The target is a PrcB C-terminal domain-containing protein from Eubacteriales, or possibly a single domain of it.

Target sequence: MRHFYRMMTVIILTCIMLCGCSKENPPDKIADTDFTVITGSDIPEELQSLINERKKNPFSLTFTDQSYLYVVRGYGKQSCGGYKITVNDFCKREDGLYFDTELFGPKSDNPDERSSYPYIVIKTEYVDLPVSFSK

The binder is an antibody Fv with heavy-chain (HC) and light-chain (LC) variable domains.

Starting sequences: VH: EVKLVESGGDLVKPGGSLKLSCAASGFTFSLWTMSWVRQTPDKRLEWVATIDNDGSDIYYPDSVKGRFTISRDNAKNTLYLQIDSLKSEDTAIYFCARDWEEYSLEYWGQGTSVTVSS VL: DIVMTQSPATLSVTPGDRVSLSCRASQTISPLLHWYQQKSHESPRLLIKFASVRASGIPSRFSGSGSGSDFTLSINSVEPEDVGVYYCQNAYSLPLTFGGGTKLEIK

Here is the predicted structure of the unmutated complex.
């Protein structure tokens, strides 16, 4: 009974250590990737429809019209307005593209009572690479 | 070409009611947040209502809340504003506008005139 | 409610002048401020969004600047077609509020 229980504990600890090591070594950045932030009617209608279906919850998606790659990050429903999304980085690494964004706000002593659905859309030249999104 | 055409403005007595319409064309209406903004005779602009693309979020200022009702019919590409219990301060040109998610009003209609007079 | 105060109320200029229109909010709202132009007998037209970003199709002579609660719309070289009223708009919090406008006219 005690020997079996001690063996299971060692196995669990070993698995935890292995999982932790894989998180700390992303591939090195090869290059910054050019992009354009697009808004409003510049967003393809099919893409806008997909965004509208998902925007109430946090989401990430990619879309292509065969000329461009579109990359979208949404932060879901917020209880007020005044949020801003900043692109910290959009770059190529050995295993694909990385889209690093951050949600800021709101800074207010008078909270806004409107709902908002912060999302950002970028457009870049088409490339058949996977996109990884920041947390 | 984006086109917004308001209609239904009229001369009405205080306490009356009116329903304004905004016919949309040149874009996929059901994807867009829409707003109503009015311009009073002194040329001041006042926001009066916003409705999101599917009607699930609706906002009004306190000055019109309870009297004004914004709605949309996405099958007919039409935005509406029901105006009840009309007051003299409701006299204005009423514009519909396409409002994208950051409250910038990209496209405006030509407006419809509402006059409230005894 | 956020009060938007514009000055001057009227600005008379000669074509080619550089002009600046002031908008002040009653609290910090940067960058959630938009500018509109309204020509005689026309609807308002979006000029500048987020204090400094020109809307699509707006000539490069128009620019916006400012931070905190103080904002400026600049016209580098006024043209006769720029005659009209210019409004700033709070987009920071509800209710959405507009300034009283600055009328631009040619001498």
């Amino acid at each position: 009974m005690r020997h079996f229980y001690r063996m299971m504990t060692v196995i669990i600890l070993t698995c935890i250590m292995l999982c932790g090591c894989s998180k700390e070594n992303p591939p090195d950045k090869i290059a910054d990737t050019d992009f354009t932030v697009i808004t409003g009617s510049d967003i393809p209608e099919e893409l806008q429809s997909l965004i509208n279906e998902r925007k109430k919850n946090p989401f990430s998606l990619t879309f292509t019209d065969q000329s461009y790659l579109y990359v979208v990050r949404g932060y879901g429903k917020q209880s007020c307005g005044g949020y801003k999304i900043t692109v910290n980085d959009f770059c190529k690494r050995e295993d694909g593209l990385y889209f690093d964004t951050e949600l800021f706000g709101p800074k207010s002593d008078n909270p806004d009572e409107r709902s908002s659905y912060p999302y950002i859309v970028i457009k870049t030249e088409y490339v058949d690479l996977p996109v990884s999104f920041s947390k | 070409e984006v086109k917004l055409v308001e209609s239904g403005g009229d001369l009405v007595k205080p306490g009356g009611s009116l329903k304004l319409s905004c016919a949309a064309s040149g874009f996929t209406f059901s994807l867009w947040t829409m707003s109503w903004v009015r311009q009073t005779p002194d040329k001041r602009l006042e926001w009066v209502a916003t409705i999101d693309n599917d009607g699930s979020d609706i906002y009004y200022p306190d000055s019109v809340k309870g009297r004004f009702t914004i709605s949309r019919d996405n099958a007919k590409n039409t935005l509406y504003l029901q105006i009840d219990s009309l007051k003299s301060e409701d006299t204005a040109i009423y514009f519909c506008a396409r409002d994208w998610e950051e409250y910038s009003l990209e496209y405006w209609g030509q407006g419809t005139s509402v006059t409230v007079s005894s | 409610d956020i009060v938007m105060t514009q000055s001057p109320a009227t600005l008379s200029v000669t074509p080619g002048d550089r002009v600046s229109l002031s908008c002040r909010a009653s609290q910090t709202i940067s960058p959630l401020l938009h500018w509109y132009q309204q020509k005689s007998h026309e609807s308002p037209r979006l000029l500048i969004k987020f204090a400094s970003v020109r809307a699509s199709g707006i000539p490069s002579r128009f620019s916006g600047s400012g931070s905190g609660s103080d904002f400026t719309l600049s016209i580098n070289s006024v043209e006769p077609e720029d005659v009209g009223v210019y409004y700033c708009q709070n987009a920071y919090s509800l209710p959405l509020t507009f300034g009283g406008g600055t009328k631009l006219e040619i001498k």

The site considered here comprises a helix running through target Glu45 to Glu53, the strand residues Lys84 and Tyr119, and loops around Gly40, Lys56, Gly82 and Pro106 to Tyr117. Binder residues carry an HC or LC prefix, and all others belong to the target. Numbering is sequential along each chain and follows no antibody scheme. The structures are models, so every effect on binding is a prediction. The starting Fv, which has no reliable placement on the target, is the first incumbent, meaning the best design so far.

## Design 1: HC position 59

With leucine in place of HC Tyr59, in CDR-H2, computed binding goes down. Neither version docks reliably, so contacts cannot explain the difference. Tyrosine stays.

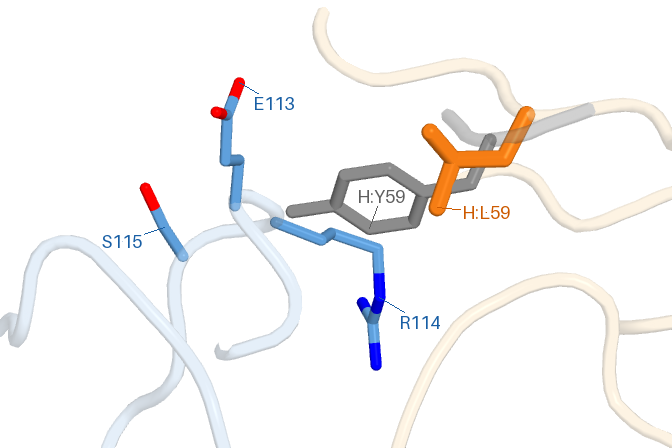
Leucine (orange) in place of HC Tyr59 (gray), with target Glu113, Arg114 and Ser115 (blue). Throughout, dashed lines are the polar contacts of just the one model drawn; some don't hold up in repeat predictions, and the text doesn't count them.

## Design 2: HC position 31

Tyrosine in place of HC Leu31, in CDR-H1, scores below the incumbent. The binding mode remains undefined, leaving the cost of the larger aromatic side chain unexplained. Leucine is retained.

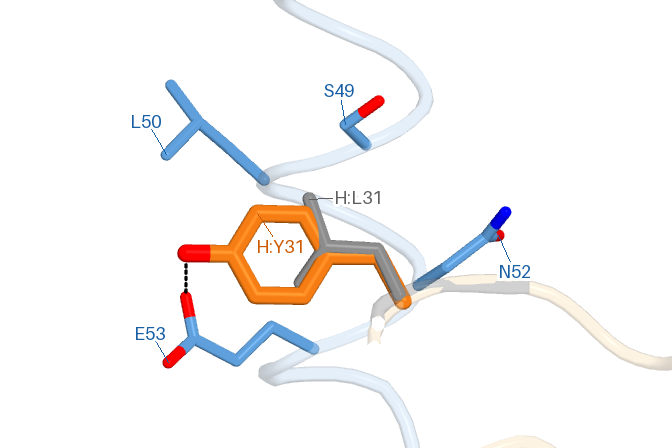
Tyrosine in place of HC Leu31, with the old binder superposed on the new pose beside target Ser49, Leu50, Asn52 and Glu53.

## Design 3: LC position 31

With aspartate in place of LC Pro31, in CDR-L1, predicted affinity rises. The Fv now takes up a defined position, although the aspartate has no consistent partner on the target. Either the added charge or a freer backbone could contribute. This design becomes the incumbent.

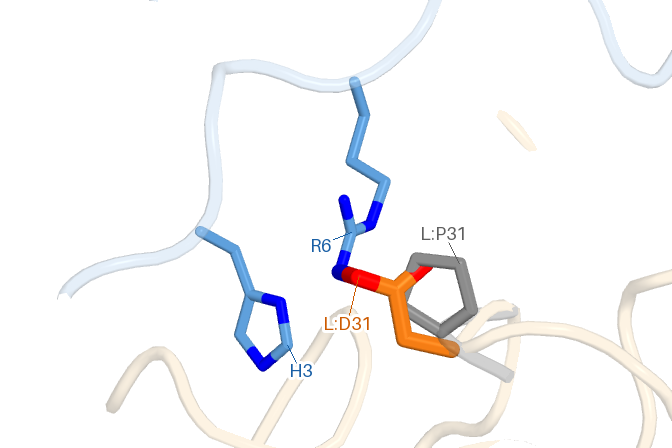
Aspartate in place of LC Pro31, with the old binder superposed on the new pose and target His3 and Arg6 drawn.

## Design 4: HC position 57

Asparagine in place of HC Asp57, in CDR-H2, is far inferior by the score. The aspartate hydrogen-bonds to target Tyr117, whereas the variant has no dependable placement. Because the two side chains are nearly the same size, loss of the carboxylate is the likely cause. The incumbent stands.

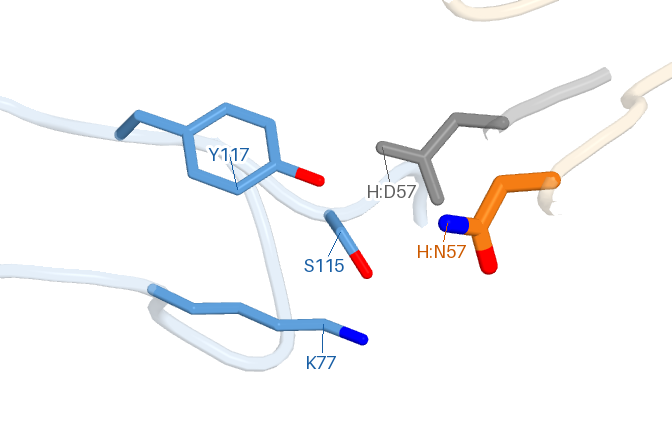
Asparagine in place of HC Asp57, with target Lys77, Ser115 and Tyr117.

## Design 5: HC position 57

With phenylalanine in place of HC Asp57, predicted affinity falls steeply. The model again fails to settle on a pose. A bulky nonpolar ring can supply neither aspartate's charge nor its hydrogen bond to Tyr117, which suggests that this spot needs polar chemistry. Aspartate is kept.

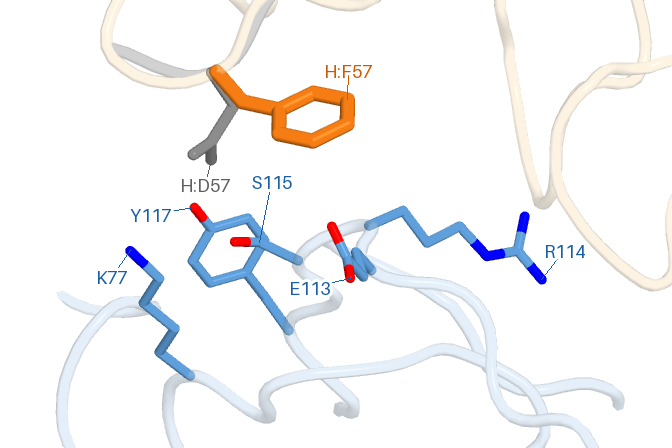
Phenylalanine in place of HC Asp57, overlaid on the earlier pose near target Lys77, Arg114, Ser115 and Tyr117.

## Design 6: HC position 57

Glutamate in place of HC Asp57 scores about level with the incumbent. The longer acid keeps the hydrogen bond to Tyr117 and adds a salt bridge with Lys77. This supports a need for a carboxylate, but the extra contact brings no clear advantage, and the substitution is not adopted.

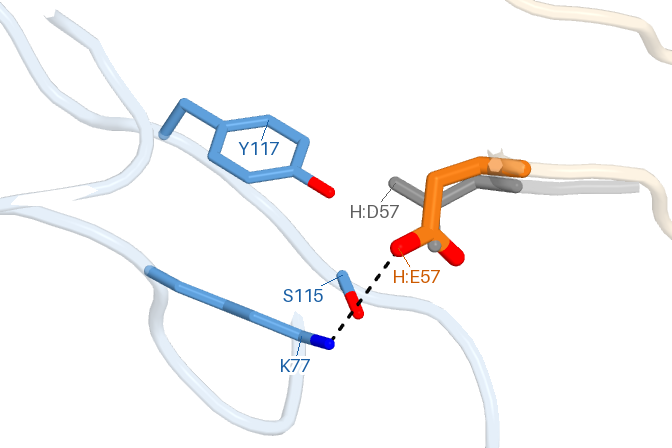
Glutamate in place of HC Asp57, with target Lys77, Ser115 and Tyr117.

## Design 7: HC position 59

With phenylalanine in place of HC Tyr59, computed binding goes down. In the incumbent, tyrosine lies against Arg114 and hydrogen-bonds to the backbone of Ser115. Removing just its hydroxyl leaves the docking uncertain, implying that this bond helps position the Fv. Tyrosine remains.

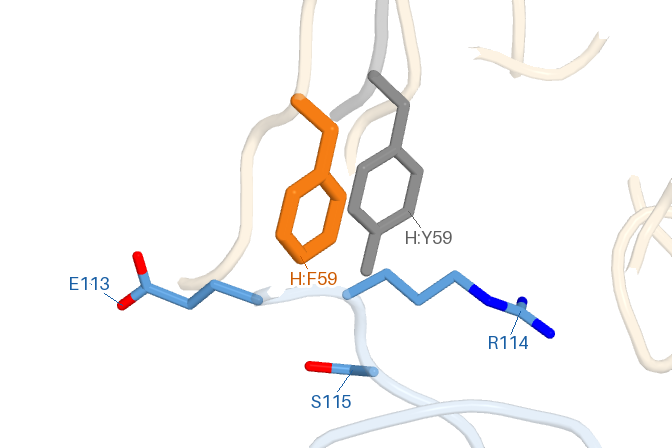
Phenylalanine in place of HC Tyr59, with target Glu113, Arg114 and Ser115.

## Design 8: LC position 30

Aspartate in place of LC Ser30, in CDR-L1, scores far above the incumbent. Serine makes no persistent contact, while aspartate rests against Lys107. Elsewhere, HC Glu101 gains packing with Tyr119. An acid beside a lysine plausibly improves charge complementarity, although no salt bridge is seen between them. LC Asp30 is carried forward with LC Asp31.

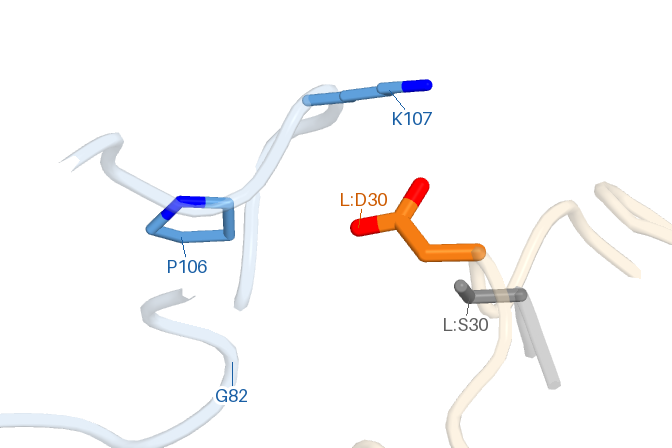
Aspartate in place of LC Ser30, with target Gly82, Pro106 and Lys107.

## Design 9: HC position 57

With glutamate in place of HC Asp57, now alongside LC Asp30, predicted affinity rises. The hydrogen bond to Tyr117 gives way to one with Ser115 and a salt bridge with Lys77.

The heavy chain also rearranges its contacts along the target helix. HC Thr28 and HC Leu31 release Glu45, HC Leu31 meets Glu53, HC Trp32 meets Gln48, and HC Asp52 forms a salt bridge with Lys56. The same substitution is neutral in design 6, so its value appears to depend on the rest of the interface. HC Glu57 joins the incumbent.

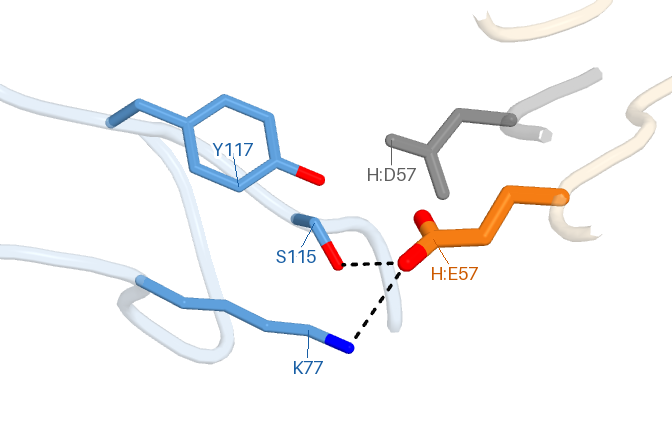
Glutamate in place of HC Asp57, shown beside target Lys77, Ser115 and Tyr117.

## Design 10: HC position 100

Tyrosine in place of HC Trp100, in CDR-H3, is inferior by the score. Tryptophan nestles among Thr39, Gly40, Ile43 and Tyr119 and hydrogen-bonds to Gln48 and Tyr119. Tyrosine hydrogen-bonds to Thr39, Tyr119 and the Gly40 backbone, but packs only against Gly40.

Neighboring HC Glu101 loses its hold on Lys55 and Tyr119. New contacts from HC Glu102 to Gly81 and from LC Ser56 to the Ser41 backbone evidently do not compensate. The broader indole probably fills this site better, and it stays.

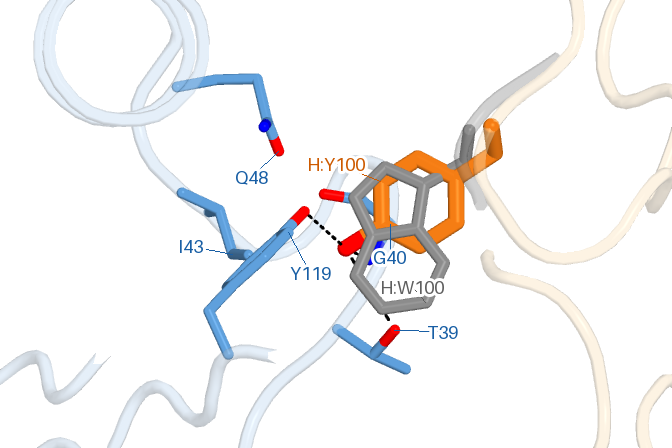
Tyrosine in place of HC Trp100, with target Thr39, Gly40, Ile43, Gln48 and Tyr119.

## Design 11: HC position 103

With phenylalanine in place of HC Tyr103, in CDR-H3, computed binding goes up. Both rings lie against Arg114, so the contacts do not account for the gain. The hydroxyl has no target partner and may be costly to shield from water. HC Phe103 is carried forward.

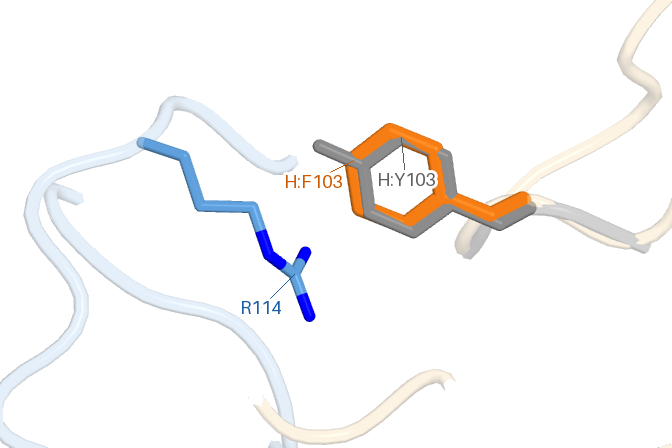
Phenylalanine in place of HC Tyr103, with target Arg114.

## Design 12: HC position 101

Aspartate in place of HC Glu101, in CDR-H3, scores far below the incumbent. Glutamate forms a salt bridge with Lys55 and both hydrogen-bonds to and packs against Tyr119, whereas aspartate merely grazes Tyr119. HC Trp100 also loses Tyr119 and HC Glu102 loses the Gly82 backbone, although HC Ser56 gains a hydrogen bond to Lys56. With charge unchanged, reach seems to be decisive. Glutamate is retained.

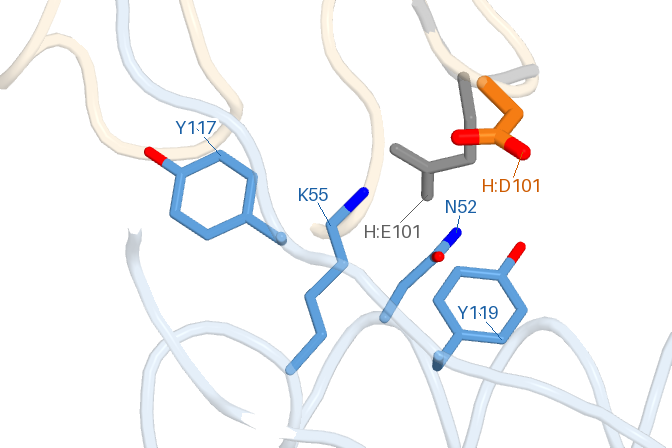
Aspartate in place of HC Glu101, with target Asn52, Lys55, Tyr117 and Tyr119.

## Design 13: HC position 59

With aspartate in place of HC Tyr59, predicted affinity falls sharply. The variant cannot be placed with confidence. A short acid presumably cannot reproduce tyrosine's packing against Arg114 or its bond to the Ser115 backbone, despite the nearby positive charge. The incumbent is unchanged.

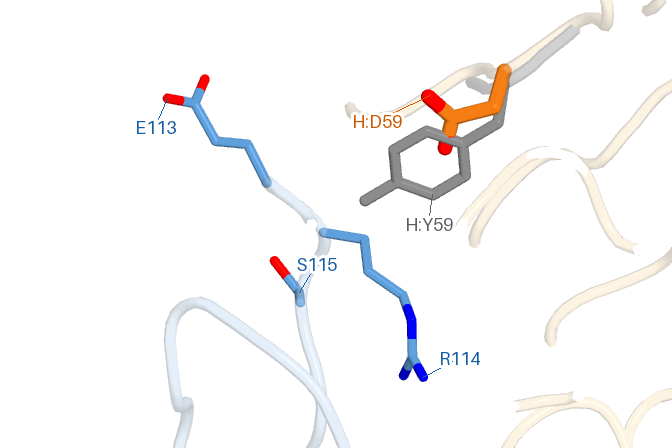
Aspartate in place of HC Tyr59, overlaid on the earlier pose near target Glu113, Arg114 and Ser115.

## Design 14: LC position 32

Aspartate in place of LC Leu32, in CDR-L1, is inferior to the incumbent by the score. Leucine covers Gly82, while aspartate finds no lasting partner. The Fv shifts and undoes the helix-side rearrangement of design 9: HC Thr28 and HC Leu31 return to Glu45, and the contacts gained there with Gln48, Glu53 and Lys56 disappear. Nonpolar packing appears to suit this position, and leucine is kept.

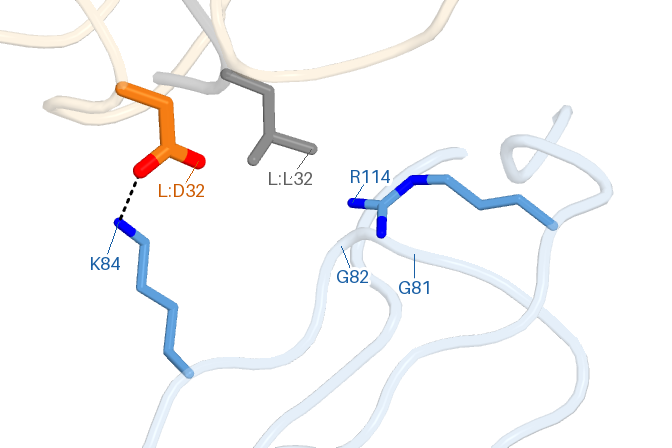
Aspartate in place of LC Leu32, with target Gly81, Gly82, Lys84 and Arg114.

## Design 15: LC position 31

With alanine in place of LC Asp31, computed binding goes down by a wide margin. Although it has no partner in design 3, this aspartate forms a salt bridge with Lys84 in the incumbent. Alanine makes no stable contact. Also lost are the packing of HC Trp100 against Tyr119 and the hydrogen bonds from HC Glu102 and LC Asp30 to the backbones of Gly82 and Lys107, respectively. The bridge may therefore steady both chains. Aspartate stays.

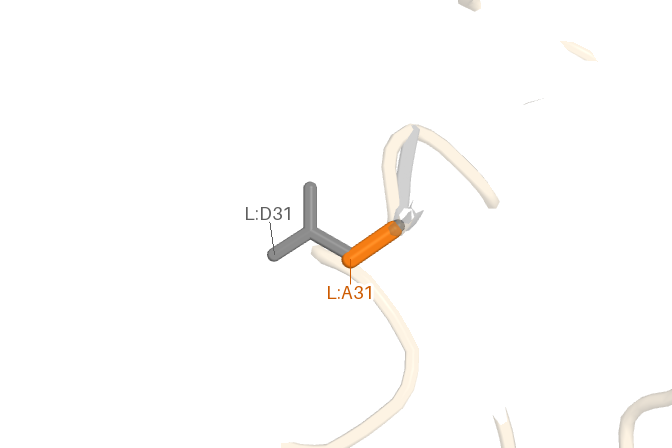
Alanine in place of LC Asp31, with the old binder superposed on the new pose and no target residue within drawing range.

## Design 16: HC position 102

Aspartate in place of HC Glu102, in CDR-H3, scores below the incumbent. Glutamate hydrogen-bonds to the Gly82 backbone and forms a salt bridge with Arg114. Aspartate holds neither, probably because it is too short. The Fv moves, its helix-side contacts revert as in design 14, and the substitution is dropped.

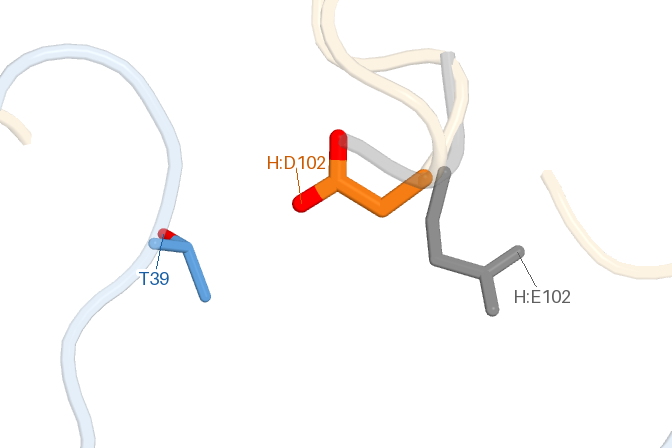
Aspartate in place of HC Glu102, with the old binder superposed on the new pose and target Thr39 drawn.

## Design 17: LC position 49

With tyrosine in place of LC Lys49, a framework residue, predicted affinity falls steeply. Both side chains hydrogen-bond to Thr39, and tyrosine adds packing against it, so the local contacts do not explain the loss. The helix-side contacts again revert as in design 14, suggesting that the added bulk or lost charge acts at a distance. Lysine is retained.

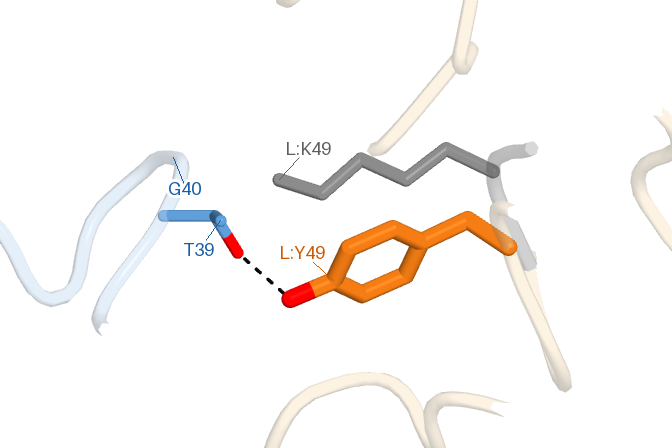
Tyrosine in place of LC Lys49, with target Thr39 and Gly40.

## What the predictions favor

Design 11 is the best overall, combining LC Asp30, LC Asp31, HC Glu57 and HC Phe103. It scores far above the starting Fv, and its interface is modeled with confidence.

Final sequences: VH: EVKLVESGGDLVKPGGSLKLSCAASGFTFSLWTMSWVRQTPDKRLEWVATIDNDGSEIYYPDSVKGRFTISRDNAKNTLYLQIDSLKSEDTAIYFCARDWEEFSLEYWGQGTSVTVSS VL: DIVMTQSPATLSVTPGDRVSLSCRASQTIDDLLHWYQQKSHESPRLLIKFASVRASGIPSRFSGSGSGSDFTLSINSVEPEDVGVYYCQNAYSLPLTFGGGTKLEIK

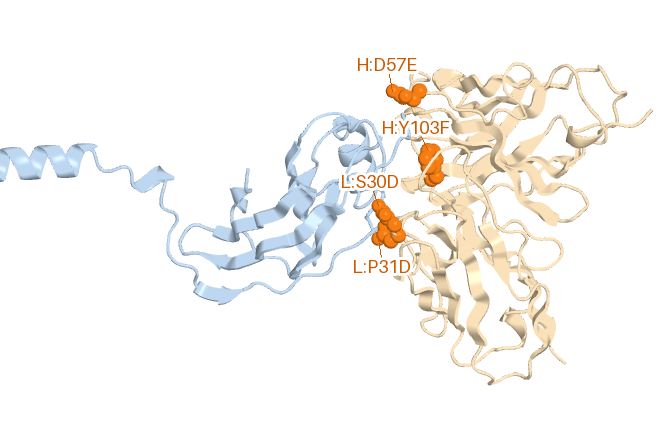
The final complex, with the target in pale blue, the binder in pale orange and the substituted side chains as orange spheres.

The predictions favor acids that reach the target's basic residues. These are aspartate at LC 30 and LC 31, facing Lys107 and Lys84, and glutamate at HC 57, HC 101 and HC 102, facing Lys77, Lys55 and Arg114. For packing, they favor tryptophan at HC 100 by Ile43 and Tyr119, leucine at LC 32 over Gly82, and aromatic rings against Arg114. Of these rings, HC 59 does better with a hydroxyl and HC 103 without one.

Other modeled contacts are untested by substitution. HC Asp52 and HC Asp54 pair with Lys56, HC Arg98 pairs with Glu45, and CDR-L3 lines the target loop from Ser108 to Arg114.

The predictions disfavor neutral replacements for the acids at HC 57 and LC 31, shorter acids at HC 101 and HC 102, a smaller ring at HC 100, and tyrosine at LC 49. They also argue against adding negative charge at the expense of packing, as at HC 59 and LC 32.